# A minibinder against a Bacillales pyridoxamine 5'-phosphate oxidase N-terminal domain-containing protein

The binder covers a surface formed by a leucine- and glutamine-rich helix and nearby loops that present isoleucines. The target is a pyridoxamine 5'-phosphate oxidase N-terminal domain-containing protein from Bacillales, possibly represented by a single domain. All structures and effects on binding are a model's presumably reasonable estimates, not measurements.

Target sequence: MVATINIDKVKSRYDAFVTSRKTIVISSNDADGNPFISYAPFIRHEGKLYIYISAIAEHYNFIEQNKTIQIMMLADEQGTKNLFARERLYFKCTAENIGNDNLEAIFEKMTAIHGSQLIQLLRTIDMSIFELTPLDGRYVIGFGQAFTVDFATEKLEHIVVEKK

Starting 65-residue binder: MSFFEFDFSDIAEVLERLEDGSLEFSDEDLEIMVEMAEENPEFREALKAFFAGRPIGRYIRRLRR

Initially, binder helix 2 lies against target Q117, L118, Q120 and L121, while helix 3 reaches target I56, L121, L122, I125 and D126. All substitutions are in the binder. Each variant is made from, and compared with, the best design so far.

## L30I, A49V and A52M

L30, in helix 2, rests against target Q117 and L118; in helix 3, A49 grazes target I56 and A52 sits against it. The variant underperforms in silico, and its placement is uncertain. All three residues stay nonpolar, so the difficulty may be shape or bulk.

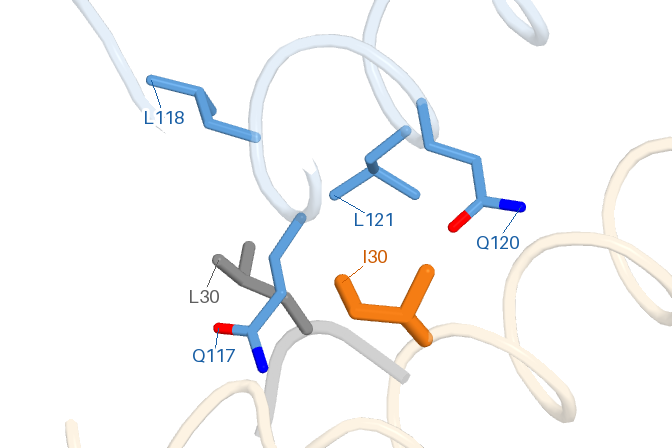
L30I beside target Q117, L118, Q120 and L121, with the old side chain gray, the new one orange and target residues blue. Only one of the repeated predictions is pictured each time, with dashes for its possible hydrogen bonds; a bond that most other predictions lack is treated as absent in the text.

## M33S and A37E

Within helix 2, M33 contacts target L121 and A37 just reaches target T124. This pair underperforms in silico and yields no reliable pose. Serine probably cannot replace methionine's nonpolar cover of the leucine, though the added charge could also contribute.

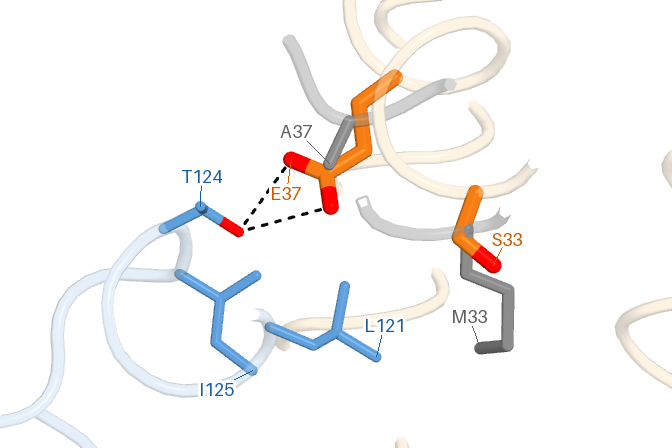
A37E and M33S near target L121, T124 and I125.

## F51N and A52Y

F51, in helix 3, lies against target L121, L122 and I125, and A52 meets target I56. In silico, the variant underperforms by a wide margin. No dependable contacts emerge, but asparagine seems a poor partner for an aliphatic patch, and tyrosine may be too large.

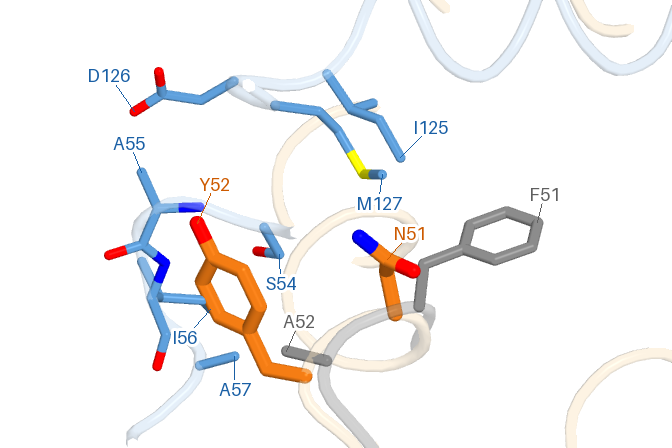
F51N and A52Y, overlaid on the earlier pose, with target I56, A57 and I125.

## E31A and F51N

E31, in helix 2, only brushes target Q117, whereas F51 covers the target's leucine-rich patch. The result is severe underperformance in silico, without a well-defined complex. F51N is shared with the previous variant, making loss of the ring the likelier cause, although it is never tested alone.

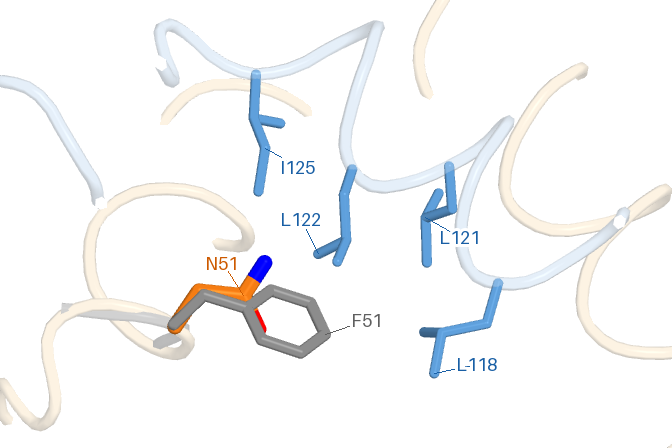
F51N, overlaid on the earlier pose, among target L118, L121, L122 and I125.

## L47F and F51Q

L47 and F51, a turn apart in helix 3, both contact target L121 and I125. Replacing them gives a variant that greatly underperforms in silico and cannot be placed reliably. A ring at 47 apparently does not compensate for a polar amide at 51.

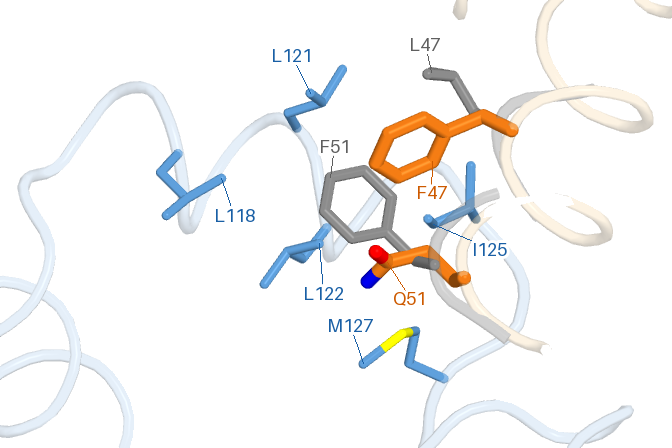
F51Q and L47F, overlaid on the earlier pose, facing target L121, L122 and I125.

## K48I and A49V

K48, in helix 3, lies along target I56, I125 and D126, with A49 at the fringe of I56. The variant underperforms in silico, and its orientation is unresolved. Isoleucine offers the aspartate no polar partner, and adjacent β-branched residues may strain the helix.

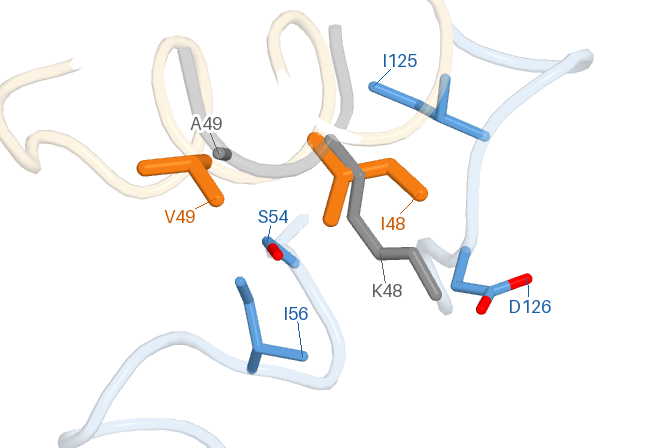
K48I and A49V near target S54, I56, I125 and D126.

## D27L, E31D and L47F

D27 and E31 skim target Q117 from helix 2, while L47 meets target L121 and I125. Together these substitutions underperform heavily in silico, leaving no trustworthy pose. Since F51 is intact here, phenylalanine at 47 may itself fit poorly, but the helix 2 changes could equally be responsible.

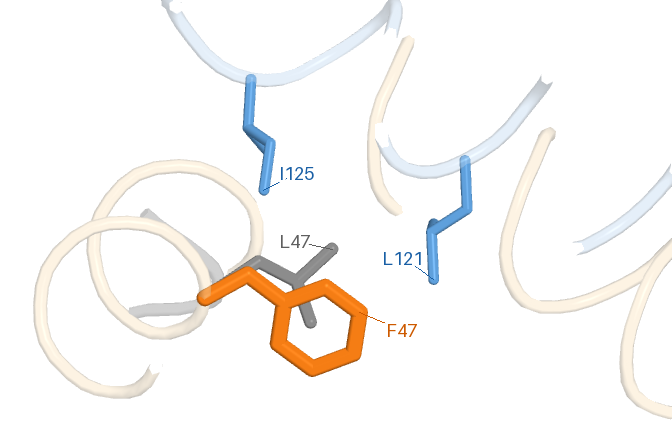
L47F, overlaid on the earlier pose, beside target L121 and I125.

## D27N and M33Q

D27 makes marginal contact with target Q117, and M33 covers target L121. This variant falls far short, underperforming in silico with no settled docking arrangement. Glutamine approximates methionine's length, so nonpolar character may matter at 33; D27N remains another possible cause.

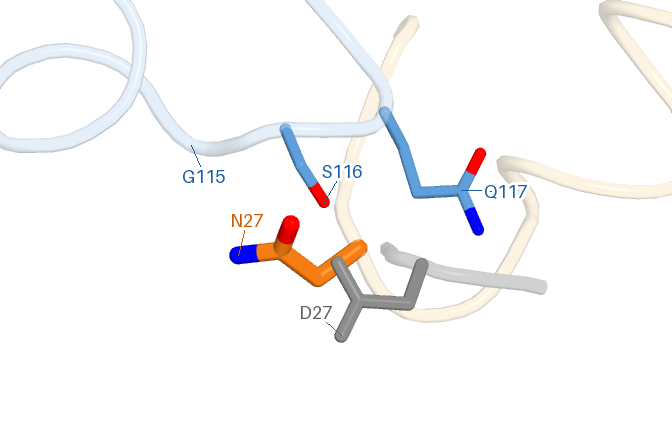
D27N, overlaid on the earlier pose, near target G115, S116 and Q117.

## M33E and R54D

M33 contacts target L121; binder R54, in the loop after helix 3, lies against target I56 and hydrogen-bonds to its backbone. The double substitution strongly underperforms in silico, and the predicted placement is unreliable. Both changes put carboxylates beside nonpolar target side chains, which is probably costly.

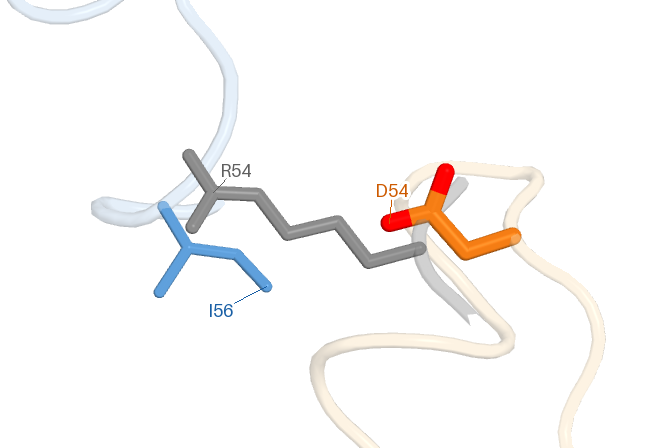
Binder R54D next to target I56.

## L30S, A49M and A52T

L30 rests on target Q117 and L118, while A49 and A52 flank target I56. The variant underperforms in silico, with no dependable complex. Serine removes nonpolar surface, and the larger residues may crowd the target's isoleucine.

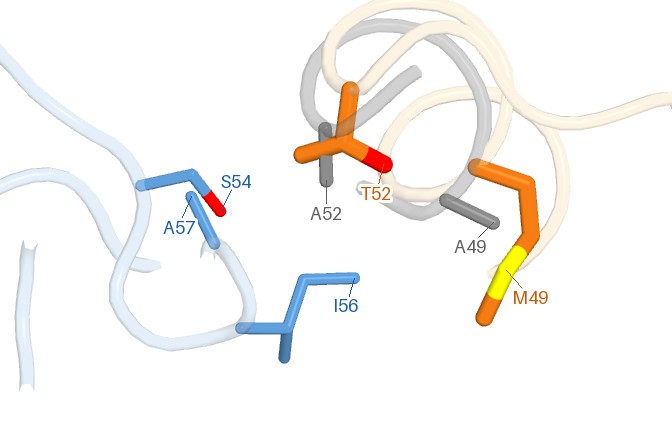
A52T and A49M around target S54, I56 and A57.

## E31Q and V34T

In helix 2, E31 grazes target Q117 and V34 contacts target Q120 and L121. The variant outperforms the starting design in silico by a wide margin, and both substitutions are carried forward.

Q31 still only grazes Q117. T34 keeps the contact with Q120 but not L121, and binder R54 loses its packing against target I56. These contacts do not explain the gain. Threonine keeps valine's shape while adding a hydroxyl, which may suit the target's glutamine, but removing the charge at 31 could matter as much.

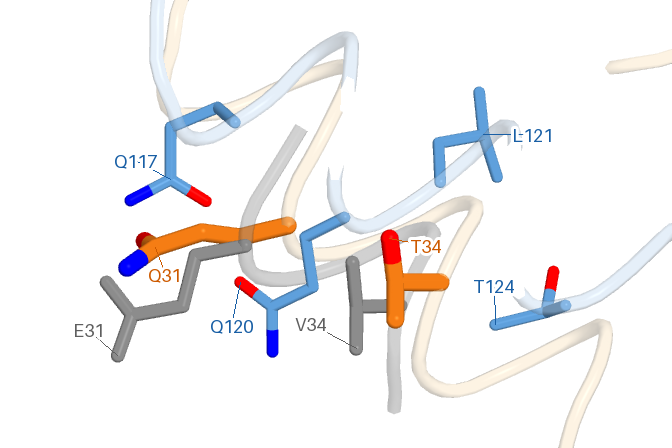
V34T and E31Q facing target Q117, Q120, L121 and T124.

## M1R, Q31N and K48N

M1, at the N-terminus, has no stable target contact. Q31 brushes target Q117, and K48 now lies against target I56 and I125. This variant outperforms in silico and becomes the best design so far, retaining all three substitutions.

N48 keeps both isoleucine contacts and hydrogen-bonds to target S54 and the backbone of target D126. N31 lightly touches target Q117 and Q120, and R1 has no steady contact. Binder A37 also settles against target T124, and binder R44 against target I125. A short amide bridging polar groups is a plausible source of the gain, although K48N is not isolated.

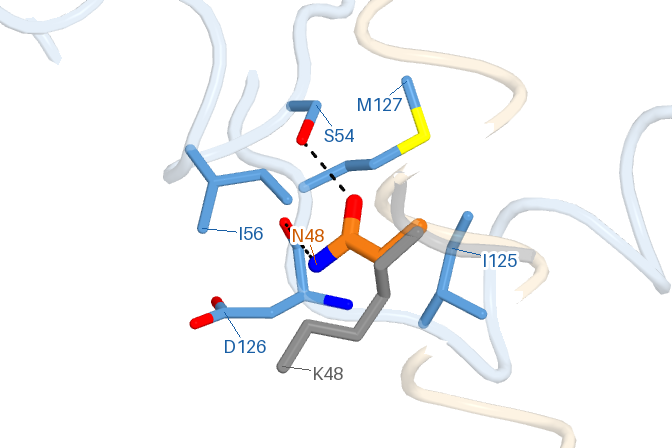
K48N among target S54, I56, I125 and D126.

## D27Y and A49I

D27 now rests against target Q117, and A49 remains at the edge of target I56. In silico, this pair underperforms badly.

Y27 keeps the Q117 contact, I49 presses against I56, and binder N48 gains packing with target D126. However, N48 loses its hydrogen bond to target S54, and binder R44 leaves target I125. Added bulk may shift helix 3, exchanging a specific interaction for less useful contact.

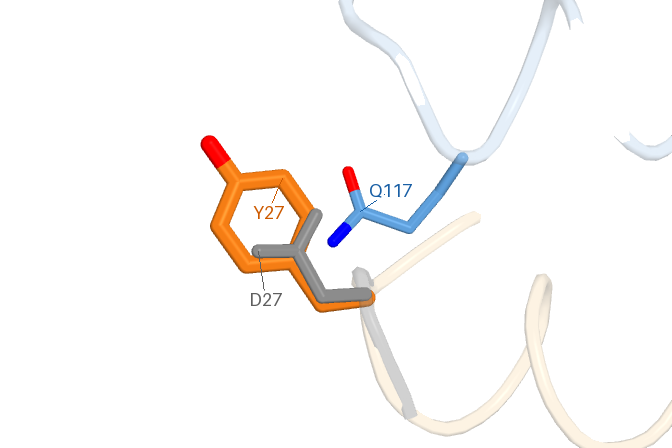
D27Y beside target Q117.

## N31L, N48Y and R54F

N31 skims target Q117 and Q120. N48 hydrogen-bonds to target S54 and the D126 backbone, and binder R54 again lies against target I56. The variant markedly underperforms in silico and has no reliable pose. Tyrosine probably cannot reproduce the compact amide's bonding, though the other two losses of polarity may contribute.

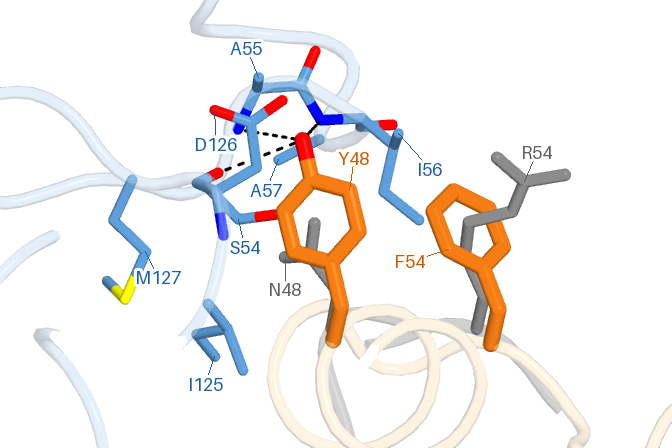
Binder N48Y and R54F near target S54, I56, I125 and D126.

## T34N and A37Y

T34 contacts target Q120, and A37, a turn later, contacts target T124. Large underperformance in silico follows, with uncertain docking. Tyrosine may overfill the space where the helices meet, and polarity alone may not suffice at 34.

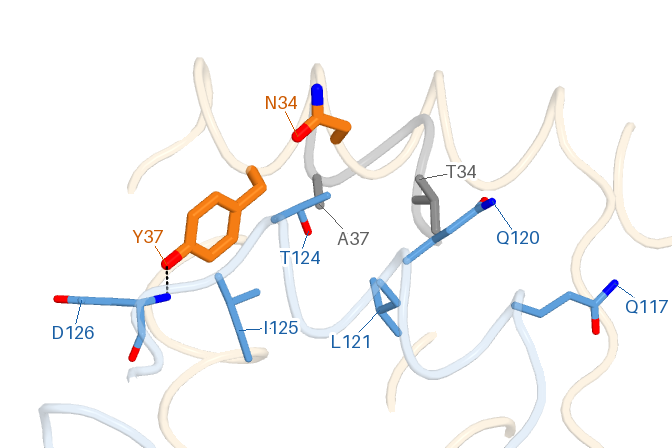
A37Y and T34N against target Q120, L121, T124 and I125.

## A37G and R54P

A37 sits against target T124, and binder R54 against target I56. The variant substantially underperforms in silico, and no pose can be trusted. Glycine removes the contacting methyl and tends to weaken helices, while proline constrains the loop; either could be responsible.

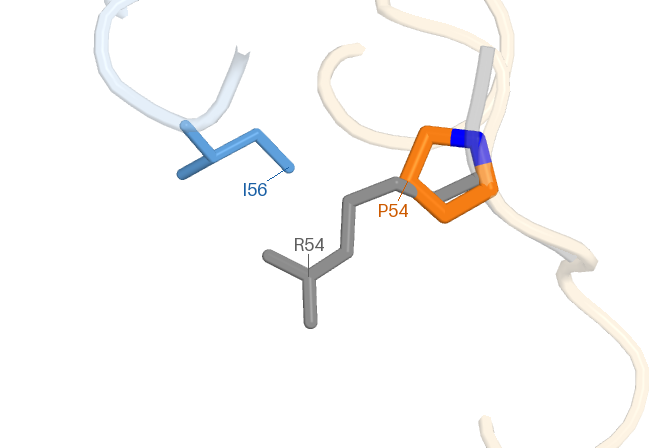
Binder R54P beside target I56.

## F3K and F25W

F3 and F25 lie in binder loops, and neither contacts the target consistently. The variant outperforms the best design so far in silico, and both substitutions are kept. K3 and W25 also lack steady target contacts, so the interface does not explain the gain; an effect on the binder's own fold is possible.

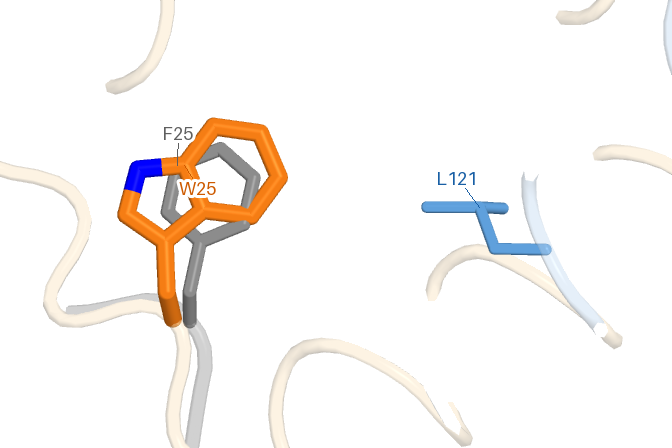
F25W, shown with target L121.

## The resulting design

The best design overall carries M1R, F3K, F25W, E31N, V34T and K48N. It greatly outperforms the starting design in silico, and its interface is predicted with confidence.

Final binder sequence: RSKFEFDFSDIAEVLERLEDGSLEWSDEDLNIMTEMAEENPEFREALNAFFAGRPIGRYIRRLRR

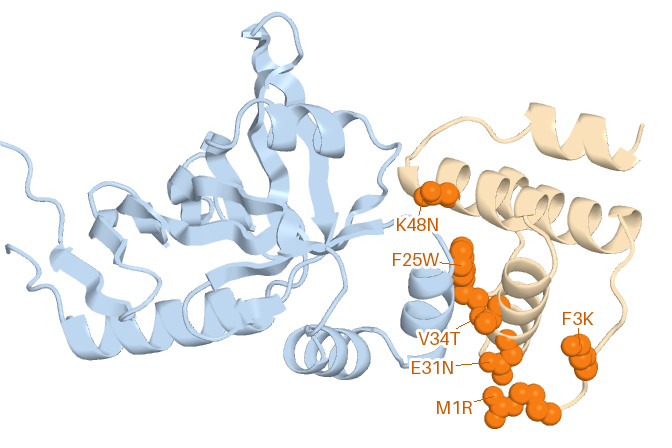
The final complex, with the target pale blue, the binder pale orange and side chains that differ from the start as orange spheres.

## What the target wants from a binder

The predictions favor a nonpolar center: binder L30 against target Q117 and L118, M33 against L121, L47 against L121 and I125, and F51 against L122. Around it they favor compact polar residues, with binder T34 at target Q120, N31 near the target's glutamines, and N48 bonding to target S54 and the D126 backbone.

They also favor alanine at binder positions 37, 49 and 52, close to target T124 or I56. Binder D27 rests on target Q117, R44 on target I125, and R54 on target I56, with a hydrogen bond to its backbone.

The predictions disfavor polar replacements at binder positions 30, 33 and 51, phenylalanine at 47, bulky hydrophobic residues at 48, enlargement of the three alanines, glycine at 37, and replacement of D27 or R54. Because every variant combines substitutions, these preferences are inferences from patterns across variants.